Designing a minibinder against an S24 family peptidase

The target is an S24 family peptidase from Bacteroidales.

Target sequence: MEPKISTRPSVGVPYYDVDFIGGFDLIENDQTILPAHNIVFKPYEKATLWCNVTGHSMEQKINHGDIIALQECRLDDVLYGEIYAVVLDTIRTVKILRKSKDHSKLRFVPINTVGYDEQEFDKKRIIKLYAVLGSISKFF

Starting binder sequence: SPNMRLLMSFSGRVTSDDGDSIDVASGSIYHPDPEQNPDQLIVFYELKDGRVHRVPVPLDDDERTVTFSKIRRAIVEKARQ

Backbone model:
């Protein structure tokens, strides 16, 4: 089974041609932004949207330039050890979320540990949270 | 057409499912033109050597969908002509 582009707005899950890291606020702040197209892909059909991702901290699981499938979720429903796309007050990031010794914080853990360190951020800084269901390569 | 709506932009290595590859400097895919070509996407791309191609890609059946594999194959096949 492979993903399909749908040209019908009623079929599939919307894909926005924006980068989660650098441009995602445009979707949330400008209701005139429309999906570029929809994607039909049954394994990730629970996604609420697809968008682009940049950066190397999750390689080789999620690669720079991939399209990621996102399902909005609540912090109380986080499955620790899984991958999340997180909107914080000052940054946006994609990381594995894990518990911290400081219960007011979470650990944001990269897959690519050669070039990237884990970080801790206060839970209060989290504005929006998405489970990353998976990714596909945009450019073939 | 001045009413073309961008579906996707792309660049880089494009590989078809039979393993043939080309390197694209820049490319764009547009939604169907409802008046002239309602049942196909149109792909425009430029190779690194400056050659430019235009490739129609038919939509599948009544669902009006198309796989990434079909688009990749159309792109690579056009460049080999």
């Amino acid at each position: 089974m492979e993903p399909k582009i749908s040209t019908r707005p009623s079929v599939g899950v919307p894909y926005y041609d924006v980068d989660f890291i650098g441009g995602f606020d445009l979707i949330e702040n400008d209701q005139t932004i429309l999906p570029a197209h929809n994607i039909v892909f049954k394994p990730y059909e629970k996604a609420t949207l697809w968008c682009n991702v940049t950066g190397h901290s999750m390689e080789q699981k999620i690669n720079h330039g991939d399209i990621i499938a996102l399902q909005e979720c609540r912090l109380d429903d986080v499955l620790y050890g899984e991958i999340y796309a997180v909107v914080l007050d000052t940054i946006r990031t994609v990381k594995i979320l894990r518990k911290s010794k400081d219960h007011s914080k979470l650990r944001f853990v990269p897959i690519n540990t050669v070039g990237y360190d884990e970080q801790e951020f206060d839970k209060k800084r989290i504005i929006k949270l998405y489970a990353v269901l998976g990714s596909i390569s945009k450019f073939f | 057409s001045p009413n073309m709506r961008l579906l996707m932009s792309f660049s880089g290595r494009v590989t078809s499912d039979d393993g043939d590859s080309i390197d694209v400097a820049s490319g764009s895919i547009y939604h169907p033109d409802p008046e002239q070509n309602p049942d196909q996407l149109i792909v425009f791309y430029e190779l690194k050597d400056g050659r430019v191609h235009r490739v129609p890609v038919p939509l599948d059946d009544d669902e009006r969908t198309v796989t990434f594999s079909k688009i990749r194959r159309a792109i690579v096949e056009k460049a080999r002509q």

Every structure and binding outcome described here is predicted by computation, and none is measured.

What happens when the starting binder takes two mutations, arginine 13 to glutamine in strand 2 and leucine 41 to glutamine in strand 4?

Result: The pair is predicted to be strongly deleterious, so the starting design remains the incumbent, the best so far. Both positions only graze the target, yet the binder's Arg64 loses its hydrogen bonds to target Thr7 and its packing against target Arg8. A polar replacement for Leu41 may unsettle the fold that positions this loop.

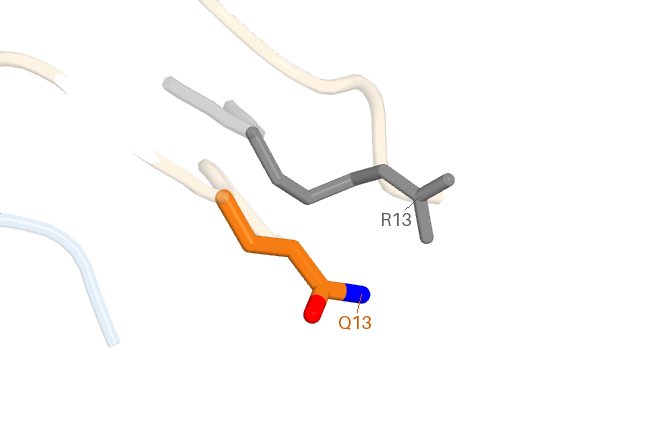
Arginine 13 to glutamine, with the old side chain gray and the new one orange; target residues, blue in close-ups, are too distant to appear here. Only one of the repeated predictions is pictured each time, with dashes for its possible hydrogen bonds; only those that persist from model to model count as bonds in the text.

How does the binder fare with arginine 13 to lysine and, in strand 3, proline 32 to leucine?

Result: The change is predicted to be beneficial, and this mutant becomes the incumbent. Position 13 still only brushes target Phe139, and position 32 has no steady contact before or after, but the binder's Ile71 now packs against target Ile5. Leucine may regularize the strand, since proline lacks the backbone NH used in sheet hydrogen bonds.

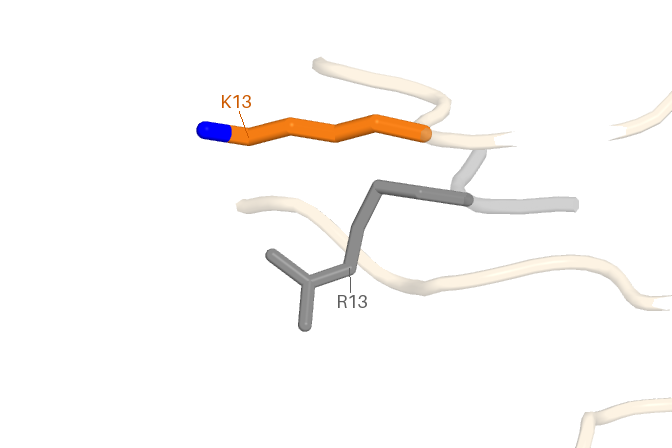
Arginine 13 to lysine, with no target residue near enough to draw.

What follows from adding leucine 6 to arginine in strand 1 and lysine 70 to glutamate in helix 1?

Result: Together they are predicted to be beneficial, and both are carried forward. Where Leu6 only skims target Asp17 and Ala36, the long, positive Arg6 forms a salt bridge with that aspartate. Position 70 makes no steady contact in either form. The binder's Val14 and Phe68 gain packing against target Phe140 and Phe139, respectively, while its Ser69 loses a hydrogen bond to target Glu2. The bridge plausibly helps, though neither mutation is tested alone.

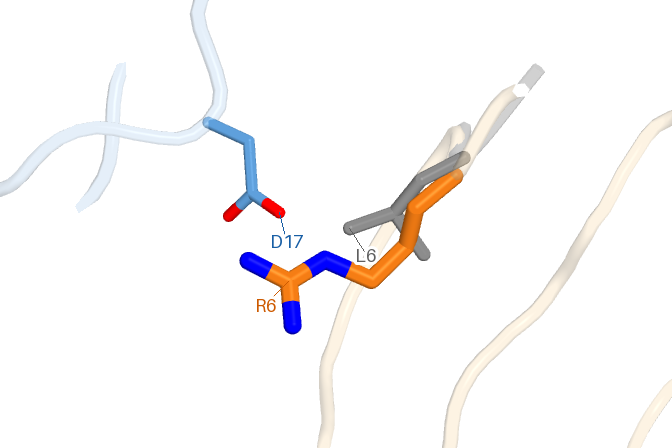
Leucine 6 to arginine, beside target Asp17.

What is the effect of aspartate 62 to phenylalanine in a loop, with arginine 72 to glutamate in helix 1?

Result: This combination is predicted to be deleterious and is dropped. Phe62 lacks the backbone hydrogen bond that Asp62 makes to target Arg8. Glu72 still lies against target Phe139 but forfeits the salt bridge with target Glu2, whose charge it now shares. Either loss could matter.

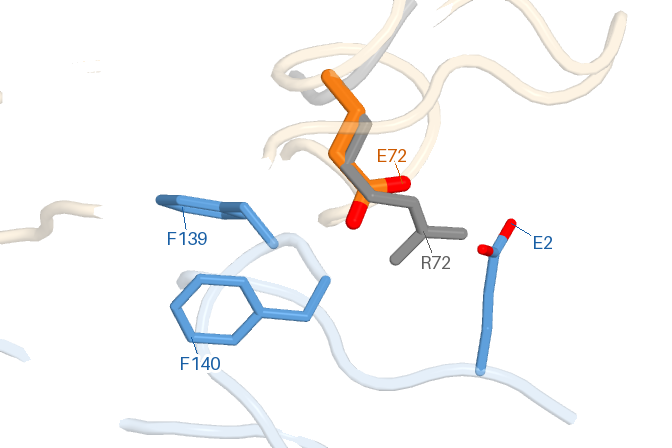
Arginine 72 to glutamate, with target Glu2, Phe139 and Phe140.

What about arginine 72 to lysine, paired with glutamate 63 to isoleucine in the loop?

Result: The prediction is deleterious, and the incumbent stays. Uncharged Ile63 cannot keep Glu63's salt bridge with target Lys4. Lys72, although positive, loses the bridge to target Glu2 and only brushes target Phe139 and Phe140. Arginine's reach and flat guanidinium group may matter as well as its charge.

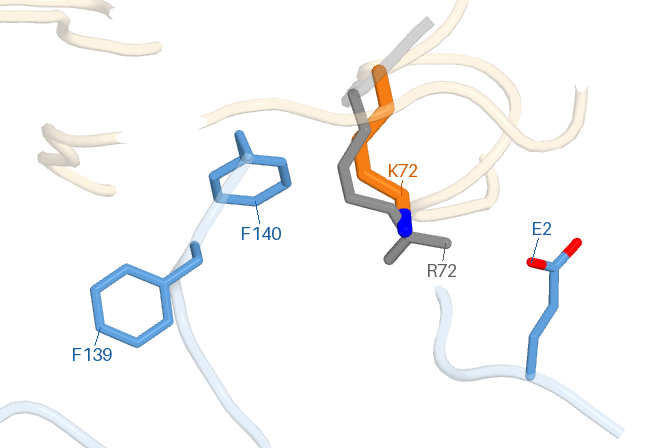
Arginine 72 to lysine, with target Glu2, Phe139 and Phe140.

How do valine 14 to phenylalanine in strand 2 and threonine 67 to serine in strand 6 affect the design?

Result: They are predicted to be neutral and are not kept. Position 14 shifts its packing from target Phe140 to Phe139. The smaller Ser67 gives up packing against target Lys4 but hydrogen bonds to target Glu2. These exchanges appear to balance.

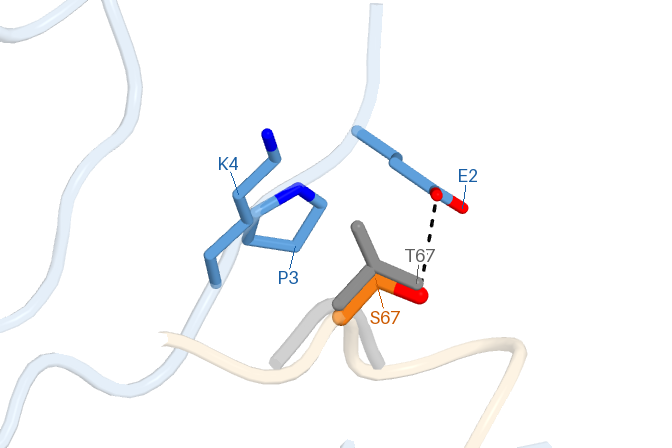
Threonine 67 to serine, near target Glu2, Pro3 and Lys4.

What comes of glycine 12 to leucine, in a loop, together with valine 14 to isoleucine?

Result: The incumbent holds, as the pair is predicted to be neutral. Leu12 adds a hydrophobic contact with target Phe139, while Ile14 touches target Phe140 more lightly than valine does. The binder's Arg72 picks up packing against Phe140 but loses its bridge to target Glu2, so gains may simply offset losses.

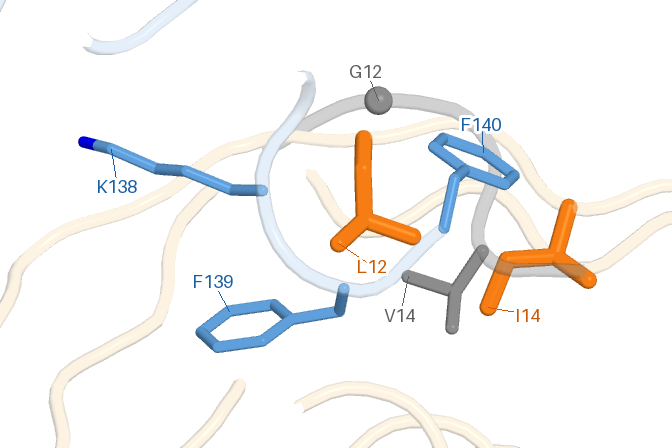
Glycine 12 to leucine and valine 14 to isoleucine, with target Lys138, Phe139 and Phe140.

What if the loop takes arginine 64 to asparagine and helix 1 takes isoleucine 71 to proline?

Result: A strongly deleterious effect is predicted, and the mutant is discarded. Asn64 preserves arginine's contacts with target Thr7 and Arg8. Pro71 keeps target Phe139 but loses target Ile5, and its helix neighbors Phe68, Ser69 and Arg72 also shed contacts. Distortion of the helix by proline is the likelier cause.

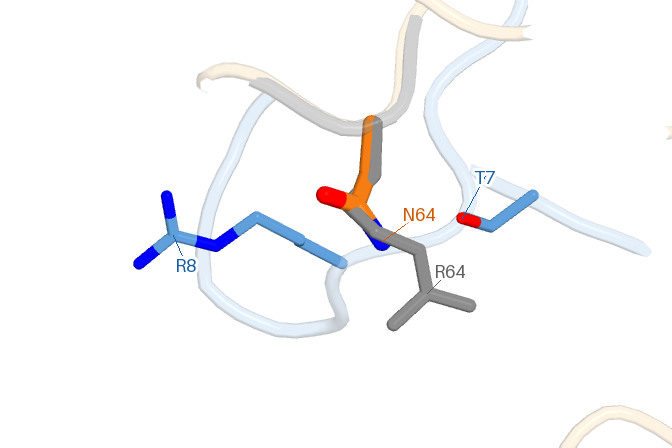
Arginine 64 to asparagine, beside target Thr7 and Arg8.

How does the binder respond to methionine 8 to arginine in strand 1 and asparagine 37 to glycine in a loop?

Result: These mutations are predicted to be deleterious and are left behind. The flexible Met8 nestles among target Tyr15, His37, Lys138 and Phe139. Arginine instead hydrogen bonds to the backbone of Lys138 and rests against target Phe140. Nearby, the binder's Arg6 loses its salt bridge, and its Leu7 and Ser9 lose backbone hydrogen bonds. Binder position 37 has no steady contact either way, so a disturbed strand 1 is a plausible explanation.

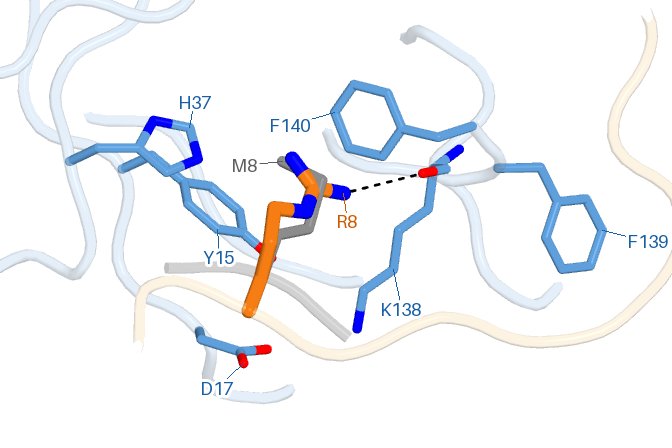
Methionine 8 to arginine, among target Tyr15, Asp17, His37, Lys138, Phe139 and Phe140.

Where do lysine 13 to arginine and arginine 64 to glutamine leave the design?

Result: The change is predicted to be neutral, leaving the incumbent in place. Position 13 stays at the fringe of the interface. Gln64 retains the hydrogen bonds to target Thr7 and the packing against target Arg8. Those bonds use the binder's backbone, which probably explains why another side chain serves.

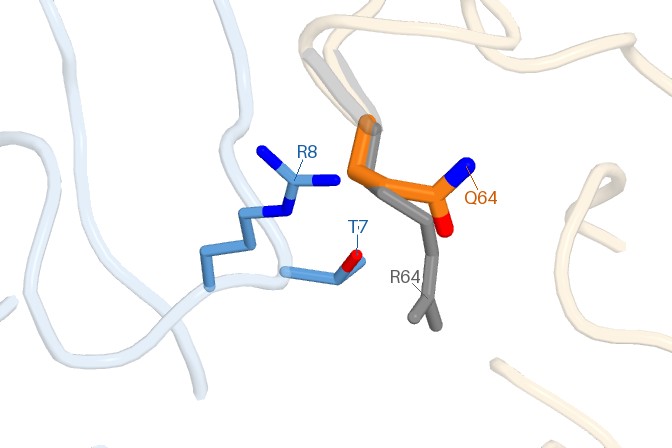
Arginine 64 to glutamine, beside target Thr7 and Arg8.

What happens when glutamate 63 to isoleucine accompanies valine 66 to asparagine in strand 6?

Result: The pair is predicted to be strongly deleterious and is rejected. The mutant cannot be placed reliably on the target, so its contacts are unknown. In the incumbent, Glu63 bridges to target Lys4 and Val66 pairs backbone to backbone with target Ile5. The earlier Ile63 mutant suffers less, which casts suspicion on asparagine, a polar residue less suited to strands than valine.

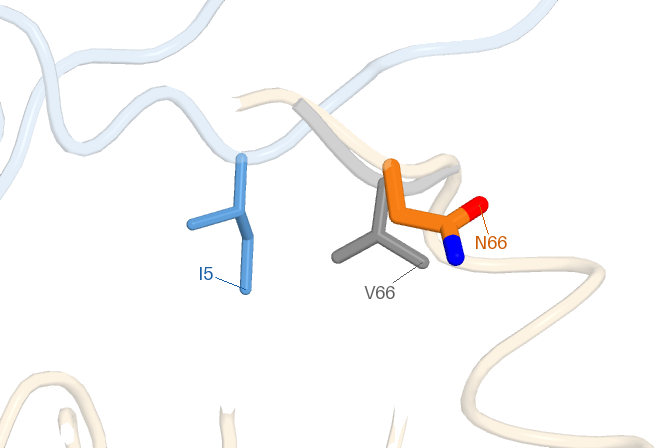
Valine 66 to asparagine, next to target Ile5.

What does arginine 64 to glutamate do alongside lysine 13 to arginine?

Result: The predicted effect is neutral, and neither mutation is adopted. Glu64 keeps the backbone bonds to target Thr7 and forms a salt bridge with target Arg8, while Arg13 remains peripheral. The new charge pair brings no evident advantage, perhaps because water competes for both partners.

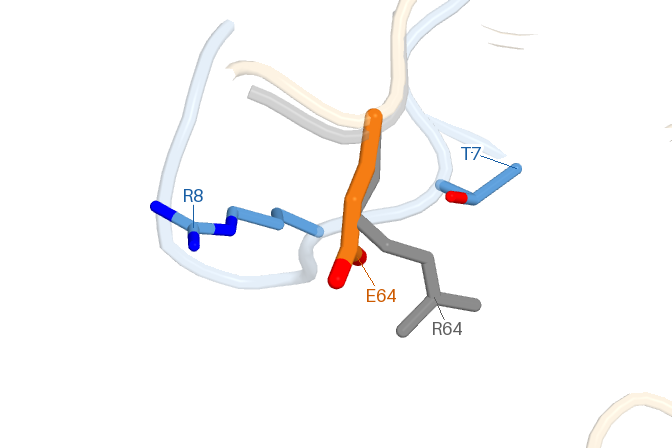
Arginine 64 to glutamate, beside target Thr7 and Arg8.

How does a mutant with methionine 8 to isoleucine and arginine 64 to lysine compare?

Result: Its mutations are predicted to be deleterious, so the incumbent stands. Lys64 reproduces arginine's contacts, but Ile8 packs only against target Lys138, giving up Tyr15, His37 and Phe139. Being hydrophobic seems insufficient here, as the shorter, branched isoleucine probably lacks methionine's reach.

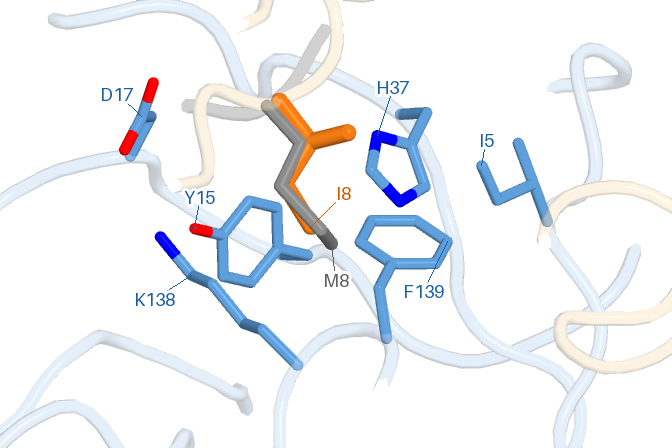
Methionine 8 to isoleucine, among target Ile5, Tyr15, Asp17, His37, Lys138 and Phe139.

What if lysine 13 to arginine and leucine 32 to proline restore the starting residues at those positions?

Result: The reversal is predicted to be strongly deleterious and is not kept. Arg13 and Pro32 only graze the target, but the binder's His31 loses its packing against target Thr7, and its Arg6 loses the bridge to target Asp17. Because Arg13 also appears in neutral mutants, proline is the likelier cause, perhaps by bending strand 3.

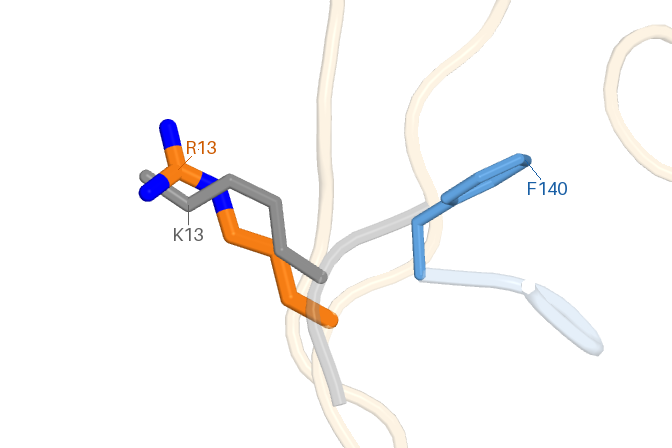
Lysine 13 to arginine, near target Phe140.

What is the outcome of histidine 31 to isoleucine in strand 3 with isoleucine 71 to aspartate in helix 1?

Result: The prediction is strongly deleterious, and the incumbent is retained. No trustworthy bound arrangement emerges for this mutant. In the incumbent, His31 rests against target Thr7, and Ile71 against target Ile5 and Phe139. Burying aspartate's charge in that hydrophobic patch is probably costly, though losing histidine may contribute.

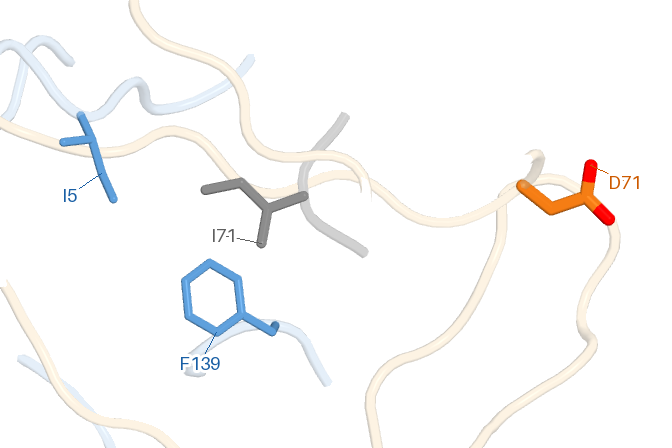
Isoleucine 71 to aspartate, with the mutant laid onto the incumbent's pose beside target Ile5 and Phe139.

How do leucine 7 to glutamine in strand 1 and arginine 64 to lysine play out?

Result: They are predicted to be neutral and are set aside. Gln7 loses leucine's packing and backbone hydrogen bond with target His37, while Lys64 keeps its backbone pairing with target Thr7 but drops another bond to it. The binder's Arg6 trades its salt bridge for contacts with target Leu34 and Pro35, and its Ser9 bonds to target Asp17, which may compensate.

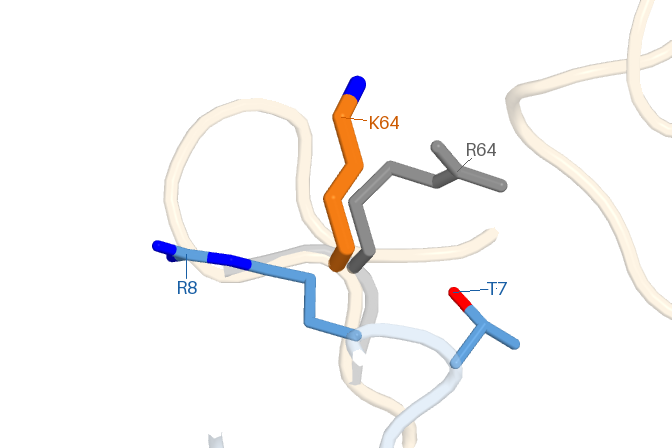
Arginine 64 to lysine, beside target Thr7 and Arg8.

What follows from phenylalanine 10 to leucine in strand 1 and leucine 41 to glycine in strand 4?

Result: This pair is predicted to be strongly deleterious and is dropped. Leu10 holds on to target Phe139 but not Lys138, Gly41 loses leucine's faint contacts, and the binder's Ile71 comes away from target Ile5. Both mutants that replace Leu41 fare very poorly, hinting that it supports the fold, although neither isolates it.

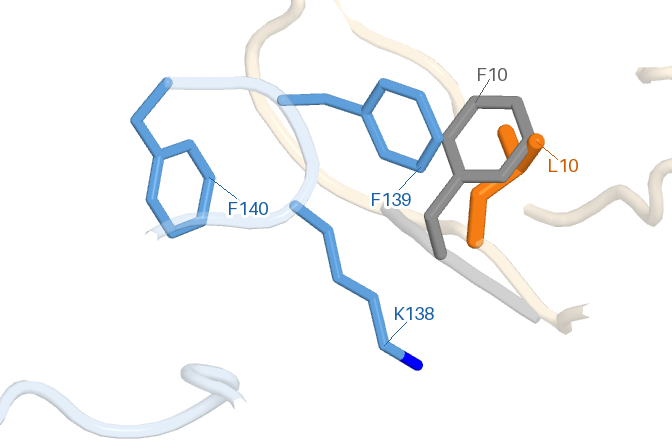
Phenylalanine 10 to leucine, with target Lys138, Phe139 and Phe140.

What if helix 1 carries both phenylalanine 68 to tryptophan and arginine 72 to leucine?

Result: A strongly deleterious effect is predicted, so the incumbent stays. Phe68 fits among target Pro3, Ile5, Ile67, Ile136 and Phe139. Trp68 keeps most of these and adds target Lys4 but loses Ile67, suggesting that the larger ring sits differently in the pocket. Leu72 still meets Phe139 but cannot bridge to target Glu2. Either mutation, or both, may be responsible.

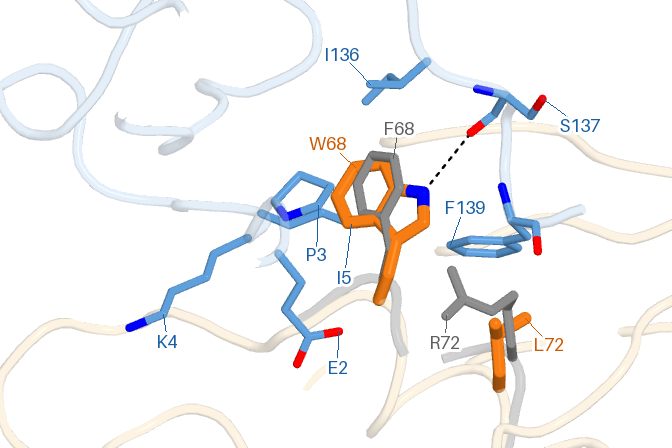
Phenylalanine 68 to tryptophan and arginine 72 to leucine, with target Glu2, Pro3, Lys4, Ile5, Ile136, Ser137 and Phe139.

How does arginine 64 to glutamate combine with threonine 67 to serine?

Result: The combination is predicted to be neutral and is not adopted. Glu64 maintains the backbone bonds to target Thr7, this time without engaging target Arg8. Ser67 only skims target Glu2 and Lys4, where threonine packs. These side-chain contacts seem to contribute little.

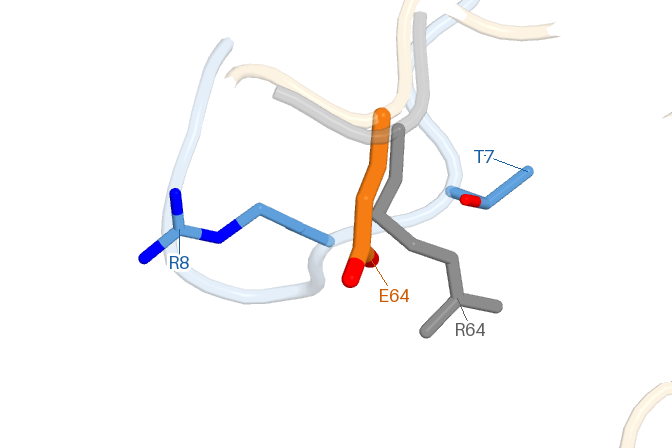
Arginine 64 to glutamate, shown with target Thr7 and Arg8.

The best design overall is the third mutant. It differs from the start by leucine 6 to arginine, arginine 13 to lysine, proline 32 to leucine and lysine 70 to glutamate. It is predicted to bind better than the starting design, and its interface is modelled with confidence.

Final binder sequence: SPNMRRLMSFSGKVTSDDGDSIDVASGSIYHLDPEQNPDQLIVFYELKDGRVHRVPVPLDDDERTVTFSEIRRAIVEKARQ

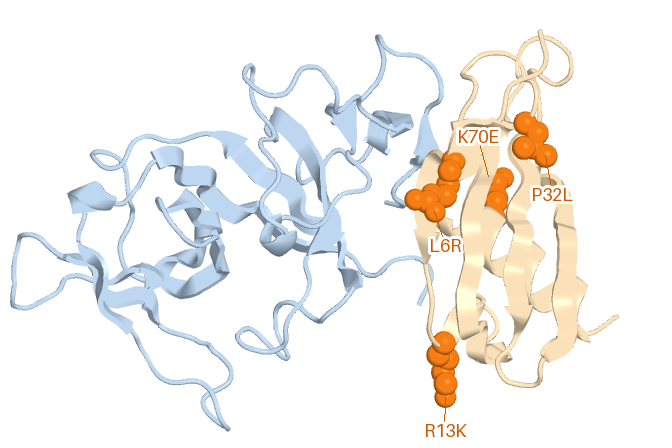
The final complex, with the target pale blue, the binder pale orange and the side chains that differ from the start as orange spheres.

The predictions favor a binder that combines backbone hydrogen bonds with well-fitted hydrophobic packing. Binder positions 64, 66 and 68 pair with the backbones of target Thr7, Ile5 and Pro3, while strand 1 bonds to target His37 and Lys138. Position 64 accepts varied polar side chains, whereas position 66 appears to prefer a strand former such as valine. For packing, the favored binder residues are phenylalanine at 68 and isoleucine at 71 against target Ile5 and Phe139, a long, flexible methionine at 8 reaching target Tyr15 and His37, and probably phenylalanine at 10.

Around this core, the predictions favor complementary charges: binder Arg6 with target Asp17, binder Glu63 with target Lys4, and binder Arg72 with target Glu2. Some neutral mutants lose or gain a bridge, however, so none is shown to be decisive alone. Since the mutations come in pairs, the cautions are also inferences: avoid proline at binder positions 32 and 71, charge at 8 or 71, branching at 8, extra bulk at 68, and a small or polar replacement for Leu41.